# Designing a nanobody against UPF0102 protein UX98_C0014G0012

Target, from the Parcubacteria group: MWWGKDPILPDWNSRKAVGQWGEEVAALYLKNKGYIIVARHWTHRIGELDIVTRGKDGRIIFVEVKTRTSNRFGSPEDAIGPWKQERLRRTANVYMLKNRLQDVPYQIDSVAVIYDYALKQTTIRHLENVINADR

Starting nanobody, numbered sequentially along the chain: EVKLVESGGGLVQPGGSLRLSCAASGSITSFDTMGWYRQTPGKQRDLVADISSGGSTKYGDSVKGRFTISRDNTKNTVYLQMNSLKPEDTAVYYCYGSILNFIYYWGQGTQVTVSS

Folding the sequences together gives this model.
Amino acid sequence: MWWGKDPILPDWNSRKAVGQWGEEVAALYLKNKGYIIVARHWTHRIGELDIVTRGKDGRIIFVEVKTRTSNRFGSPEDAIGPWKQERLRRTANVYMLKNRLQDVPYQIDSVAVIYDYALKQTTIRHLENVINADR
Amino acid sequence: EVKLVESGGGLVQPGGSLRLSCAASGSITSFDTMGWYRQTPGKQRDLVADISSGGSTKYGDSVKGRFTISRDNTKNTVYLQMNSLKPEDTAVYYCYGSILNFIYYWGQGTQVTVSS
Repeated sequence: MWWGKDPILPDWNSRKAVGQWGEEVAALYLKNKGYIIVARHWTHRIGELDIVTRGKDGRIIFVEVKTRTSNRFGSPEDAIGPWKQERLRRTANVYMLKNRLQDVPYQIDSVAVIYDYALKQTTIRHLENVINADR
Repeated sequence: EVKLVESGGGLVQPGGSLRLSCAASGSITSFDTMGWYRQTPGKQRDLVADISSGGSTKYGDSVKGRFTISRDNTKNTVYLQMNSLKPEDTAVYYCYGSILNFIYYWGQGTQVTVSS
């Protein structure tokens, strides 16, 4: 159970601050959903992984975090483009190999953290298994 | 995926009553708070009422004493009993649910019209 105050809003002009805020919000959401956070900001020369979790069934779940505002009319899709999809899949495979998890199933999810300026509220769109990743 | 679905809206005469329902479905097992906002054209959404999982309620000033909010935690459903309806209550009523008191989900809204 979370008893703290709302996460402090970022400086919207700082990509670093926005990314950190979005990832922190996503992490709180994932913990509340019952996932265990096992790594954050995992970096390799071929790519980066925003959040790595273990789901309730022991599956590894890689979570790509997007942060945006909804004060723009006509919100963009949460979809991950084909080049980013392939890069994420390759980086996930490297993570699994380096951690001796080659035989453990995994999936890649997308979490969009959306701040609505008009309502001054945050919402989450969580799309599960958005990239075919296992075997 | 979380969905909130409102029902029970419609047309009613002044002095009448309506009961709104909102059921949550999807991967969220419970909300910390559920409730209702309403919006008239050209205006911001106003809080109507909300209720915590522990039963604590809050009402907007204009509806206090006329509306009653309740929830069924086992069904992830919130209800709004609206009595003594006035033309000023005409609006789109939006259900909402929150997690950690800062992550919000919204229904698509149901129209309530109070007119003779």

All structures and outcomes here are computed predictions, untested by experiment.

## CDR3 and the target's helix and strand

Problem: Binder Tyr105 only grazes target Tyr29, Thr123 and Ile124. Would Y105L be expected to outcompete the starting design?

Solution: Yes, plausibly by a wide margin, and it becomes the current lead. Leucine packs against target Tyr29, and binder Val2 gains a backbone hydrogen bond with target His126. The smaller side chain probably lets the nanobody settle closer.

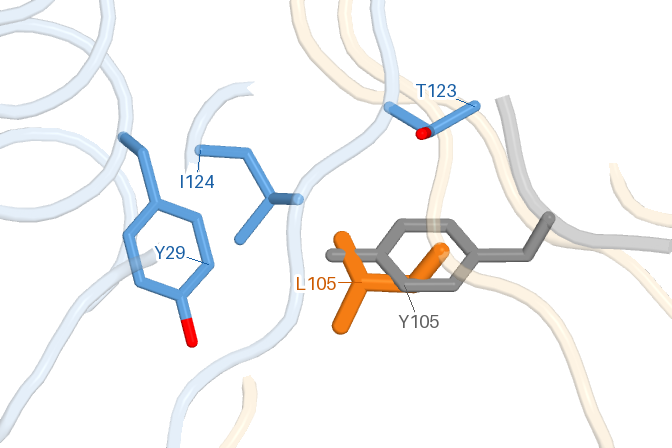
Y105L, with the old side chain gray, the new one orange, and target Tyr29, Thr123 and Ile124 blue. Each close-up shows one of several predicted models, with close polar atoms joined by dashes; some don't hold up in repeat predictions, and the text doesn't count them.

Problem: Binder Thr33 (CDR1) and Asn101 (CDR3) lack steady contacts, while Leu105 meets target Tyr29. Would T33S+N101G+L105Y be preferred over the current lead?

Solution: No, the lead is predicted to bind far better. The variant cannot be placed reliably. Restoring the bulky tyrosine is the likeliest cause, given the previous comparison.

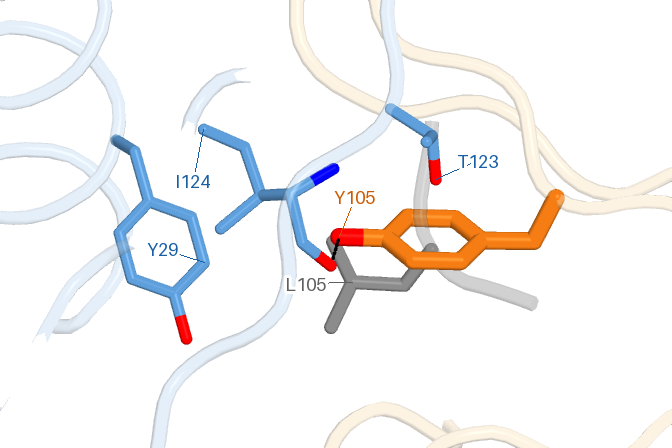
L105Y beside target Tyr29, Thr123 and Ile124.

Problem: Binder Ser30 brushes target Asn32, Phe102 rests on target Pro7 and Leu28, and Ile103 on target Val25, Tyr29 and Ile124. Claim: S30R+F102S+I103M improves predicted binding. Agree or disagree?

Solution: Disagree; modelled binding is far worse, with no dependable pose. Serine probably leaves the phenylalanine's hydrophobic patch uncovered, though the other mutations may contribute.

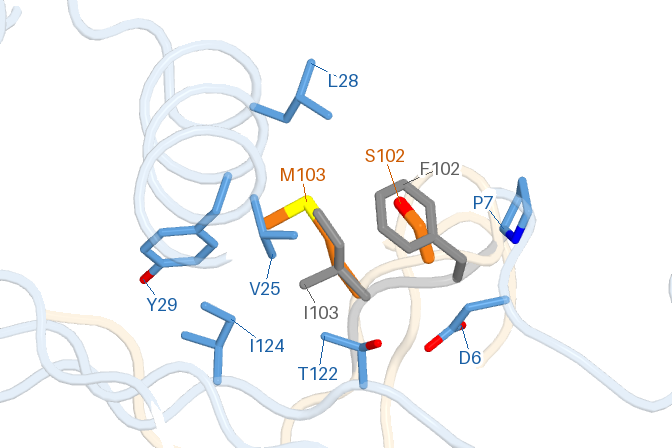
I103M and F102S overlaid on the earlier pose, near target Pro7, Val25 and Leu28.

Problem: L100Q+I103L+Y104N alters binder Ile103 along with Leu100, which touches target Leu28, and Tyr104, which lies against target Gln121 and pairs backbones with target Thr122 and Ile124. Is it a gain or a loss?

Solution: Seemingly a large loss, with no convincing predicted complex. Two polar amides replace packing side chains, which may remove too much buried surface.

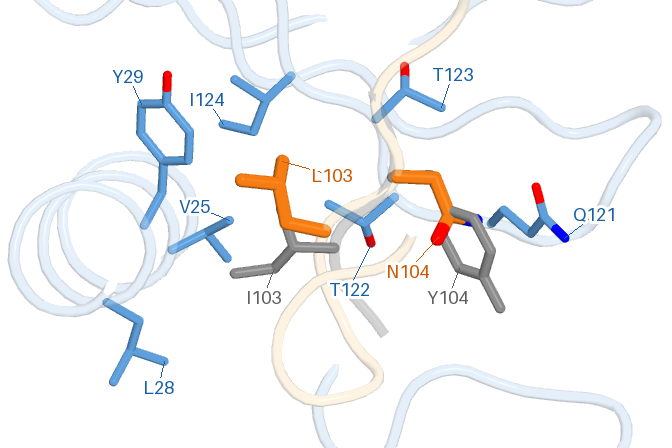
Y104N and I103L overlaid on the earlier pose, near target Val25, Gln121 and Ile124.

## CDR1 and CDR3 along the helix

Problem: Binder Thr29 skims target Asn32 and Lys33. What is the call on T29S: keep, cut, or indifferent?

Solution: Indifferent; predicted binding is flat, so the lead stays. Serine hydrogen-bonds to target Asn32's backbone while binder Ser27 loses its bond to target Lys33, perhaps an even trade.

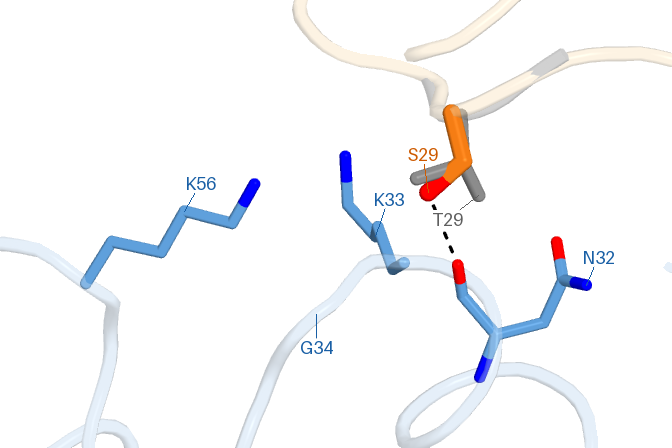
T29S beside target Asn32 and Lys33.

Problem: Binder Leu100 and Phe102 share target Leu28, and Tyr104 follows the target strand. Does L100I+F102N+Y104E improve predicted affinity?

Solution: No, computed affinity drops sharply and the pose becomes uncertain. Exchanging two aromatic rings for an amide and an acid probably sacrifices hydrophobic packing.

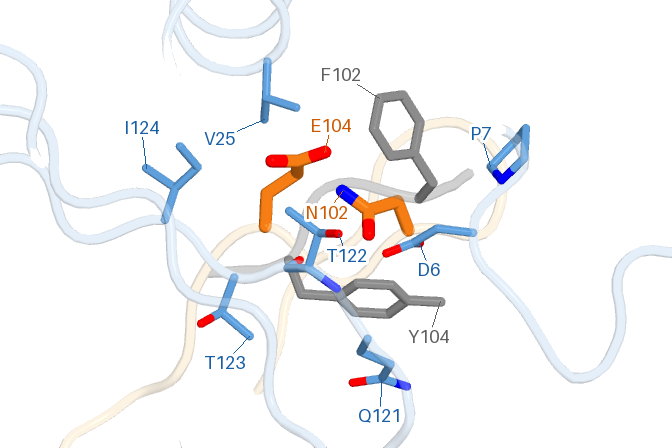
Y104E and F102N overlaid on the earlier pose, near target Pro7, Val25 and Gln121.

Problem: Binder Leu105 leans on target Tyr29. Would L105V outcompete the current lead in prediction?

Solution: No, plausibly it would lose badly. Valine makes no steady contact, and binder Ile103 also loses target Tyr29. One carbon shorter than leucine, valine seems unable to reach the ring.

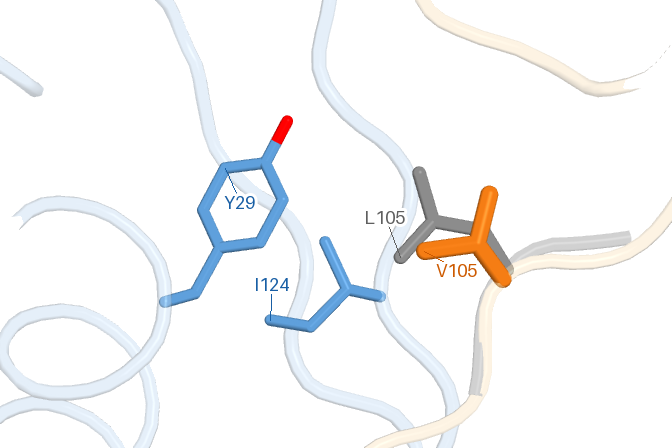
L105V beside target Tyr29 and Ile124.

Problem: Binder Ser27 hydrogen-bonds to target Lys33, Thr29 grazes that lysine, and Leu100 covers target Leu28. Would S27P+T29S+L100R be preferred?

Solution: No, the lead is expected to bind far better, and the variant finds no reliable placement. T29S alone is neutral, so suspicion falls on proline, which removes a hydroxyl and constrains CDR1, and on arginine's charge beside a hydrophobic contact.

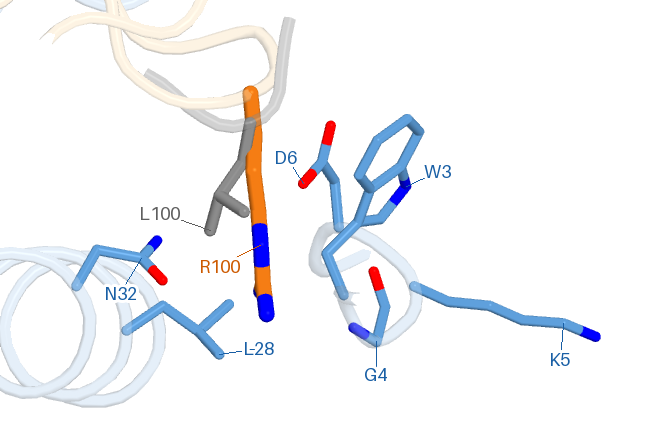
L100R near target Trp3, Asp6 and Leu28.

Problem: Binder Ile28 and Thr29 lightly touch target Lys33, while Leu100 sits on target Leu28. Claim: I28T+T29S+L100Y makes a better predicted binder. Agree or disagree?

Solution: Agree, modelled binding improves, and all three mutations enter the lead. Tyr100 spans target Trp3, Leu28 and Asn32. Binder Ser30 gains a backbone hydrogen bond to that asparagine, though Ile103 loses target Tyr29. The broader ring may cover the helix better, but its effect is not isolated.

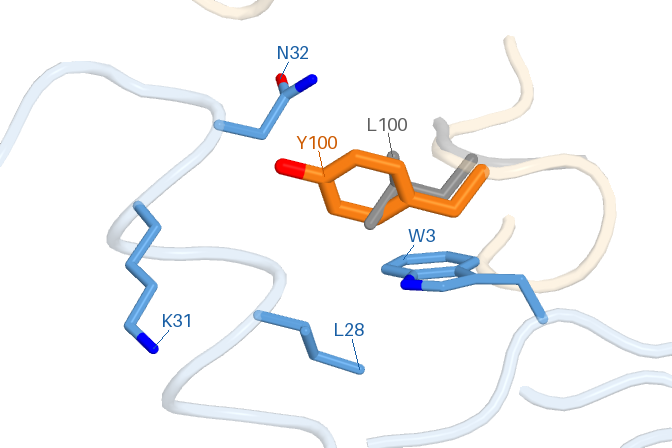
L100Y among target Trp3, Leu28 and Asn32.

Problem: Binder Ser30 bonds to target Asn32, Ile103 contacts target Val25 and Ile124, and Tyr104 meets target Gln121. Is S30N+I103E+Y104F a gain or a loss?

Solution: Seemingly a heavy loss, leaving no trustworthy predicted pose. Burying glutamate's charge between hydrophobic residues is the most plausible cost.

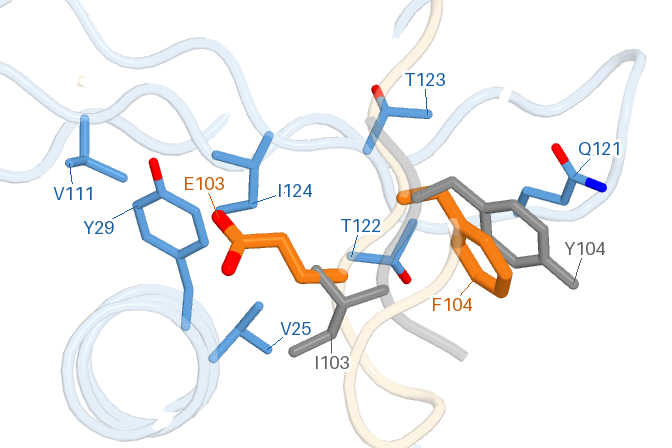
I103E and Y104F overlaid on the earlier pose, near target Val25, Gln121 and Ile124.

Problem: Binder Ser27 now just brushes target Lys33, Tyr100 covers target Leu28, and Tyr104 lines the strand. For S27D+Y100I+Y104N, keep, cut, or indifferent?

Solution: Cut; predicted binding worsens greatly, and no clear arrangement emerges. Losing both rings probably weakens packing on helix and strand together.

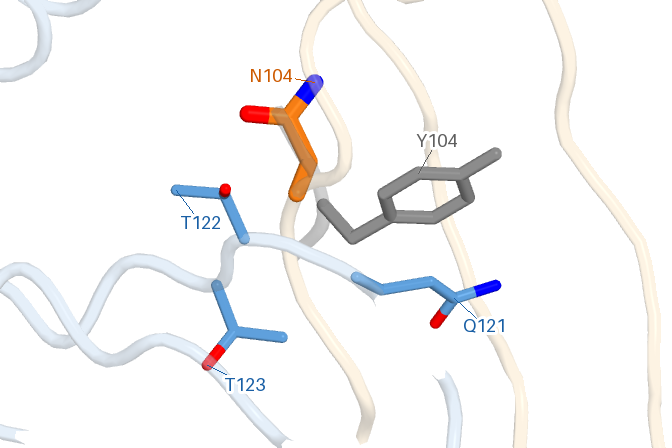
Y104N overlaid on the earlier pose, beside target Gln121, Thr122 and Thr123.

Problem: Binder Ser29 skims the helix, Ser30 bonds to target Asn32, and Tyr100 spans target Trp3, Leu28 and Asn32. Does S29H+S30G+Y100R improve expected affinity?

Solution: No, predicted affinity drops. Arg100 forms a salt bridge with target Asp6 and His29 packs against target Lys33, but the hydrogen bond at binder position 30 disappears. The new contacts may not repay the lost ring and glycine's added flexibility.

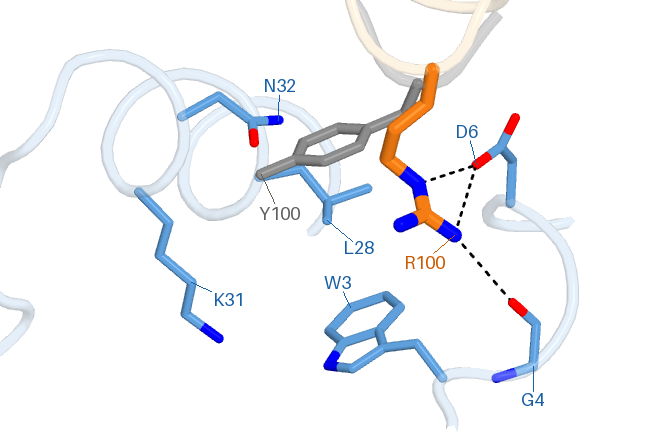
Y100R near target Gly4, Asp6 and Leu28.

## The base of CDR3

Problem: Binder Thr33 and Ser98 make no lasting contacts, while Leu105 now touches target Tyr29 and Ile124. Would T33S+S98K+L105I be predicted to outcompete the current lead?

Solution: Yes, plausibly it would, and it becomes the lead. Ile105 keeps both partners, while Ser33 and Lys98 have none. Binder Phe102 gains target Val25, and Tyr104 hydrogen-bonds to target Gln121. The loop may sit more snugly, though no single mutation can be credited.

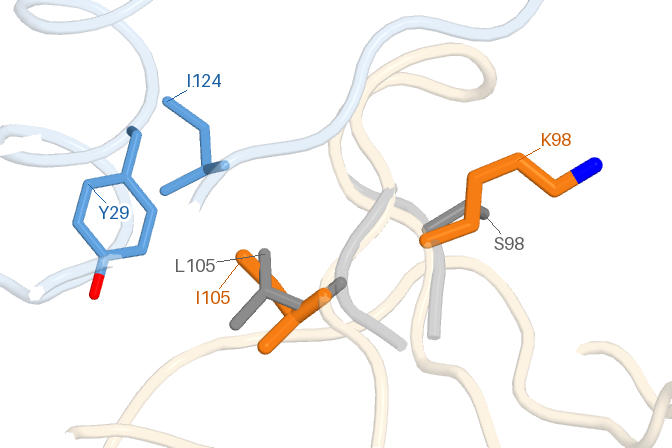
L105I and S98K with target Tyr29 and Ile124.

Problem: Binder Ile105 nestles against target Tyr29 and Ile124. Would I105F be preferred?

Solution: No, the lead's computed binding is far better. Phenylalanine keeps both partners, but binder Val2 loses its backbone bond with target His126 and its packing on target His126 and Glu128. The ring probably wedges the nanobody's N-terminus away, as the original tyrosine may do.

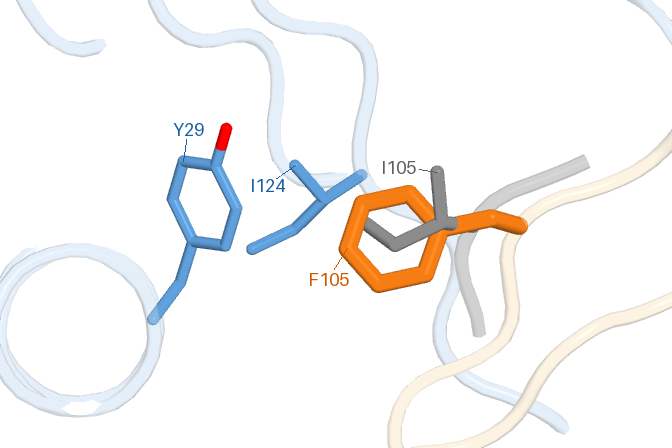
I105F beside target Tyr29 and Ile124.

## The loops around target Asn32

Problem: Binder Gly26 has no steady partner, Ser27 grazes target Lys33, and Ile99 rests on target Tyr29 and Asn32. Claim: G26E+S27Q+I99L improves modelled binding. Agree or disagree?

Solution: Disagree; the prediction is about equal, and the lead stands. Leu99 loses target Tyr29 and Glu26 approaches the like-charged target Glu128. A new hydrogen bond from binder Tyr100 to target Leu28's backbone may compensate.

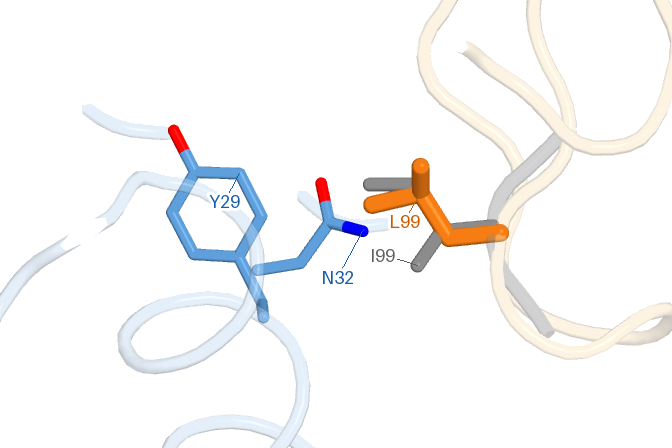
I99L beside target Tyr29 and Asn32.

Problem: Binder Ile99 and Ile105 both touch target Tyr29, while Phe102 contacts target Trp2, Pro7, Val25 and Leu28. Is I99H+F102N+I105L a gain or a loss?

Solution: Seemingly a large loss in predicted binding. The pose shifts, with His99 hydrogen-bonding to target Asn32, and Asn102 to target Asp6, Lys120 and Thr122. These bonds probably cannot replace a buried phenyl ring.

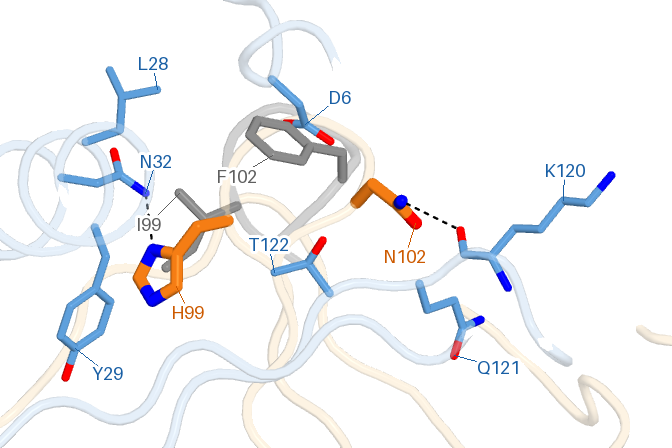
F102N and I99H near target Asp6, Asn32, Lys120 and Thr122.

Problem: Binder Ser27 brushes target Lys33, Ser30 bonds to target Asn32, and Tyr100 covers target Leu28 and Asn32. For S27Q+S30Y+Y100F, keep, cut, or indifferent?

Solution: Cut; expected binding worsens. Tyr30 retains the backbone hydrogen bond and Phe100 packs much as tyrosine does, so the contacts do not explain the decline.

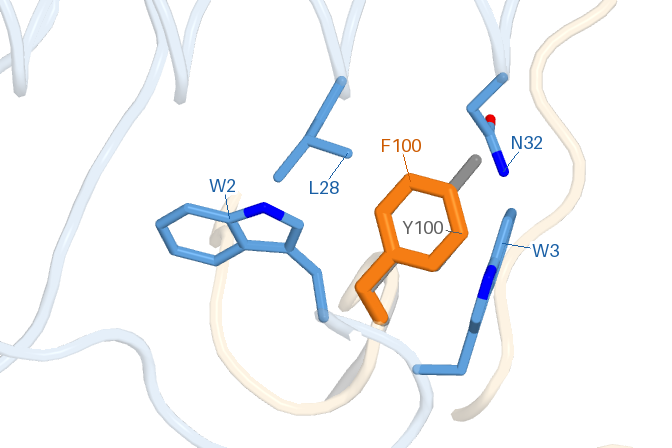
Y100F among target Trp3, Leu28 and Asn32.

## The whole interface

The best design carries I28T+T29S+T33S+S98K+L100Y+Y105I and is predicted to bind far better than the start.

Final sequence: EVKLVESGGGLVQPGGSLRLSCAASGSTSSFDSMGWYRQTPGKQRDLVADISSGGSTKYGDSVKGRFTISRDNTKNTVYLQMNSLKPEDTAVYYCYGKIYNFIYIWGQGTQVTVSS

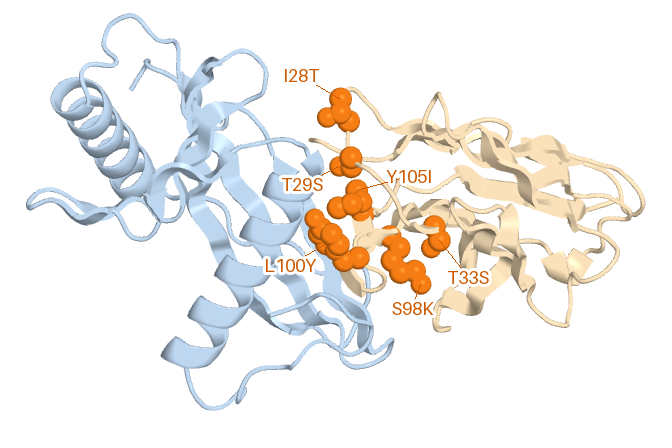
The final complex, with the target pale blue, the binder pale orange and mutated side chains as orange spheres.

The predictions favor a hydrophobic CDR3 spanning the target's helix and strand. Binder position 105 gives the clearest lesson: leucine or isoleucine fits against target Tyr29, whereas valine appears too short and aromatic rings too bulky for binder Val2 to pair with target His126.

Other preferences rest on combined mutations and are less certain. They favor binder Phe102 and Ile103 around target Val25, Tyr100 over target Leu28, an aliphatic residue at 99, and Tyr104 pairing its backbone with the strand. CDR1 tolerates some polar substitutions, although every design replacing Ser30 fares worse. Avoid small polar or charged side chains at binder positions 102 to 104, and avoid trading aromatic packing for extra hydrogen bonds or a salt bridge.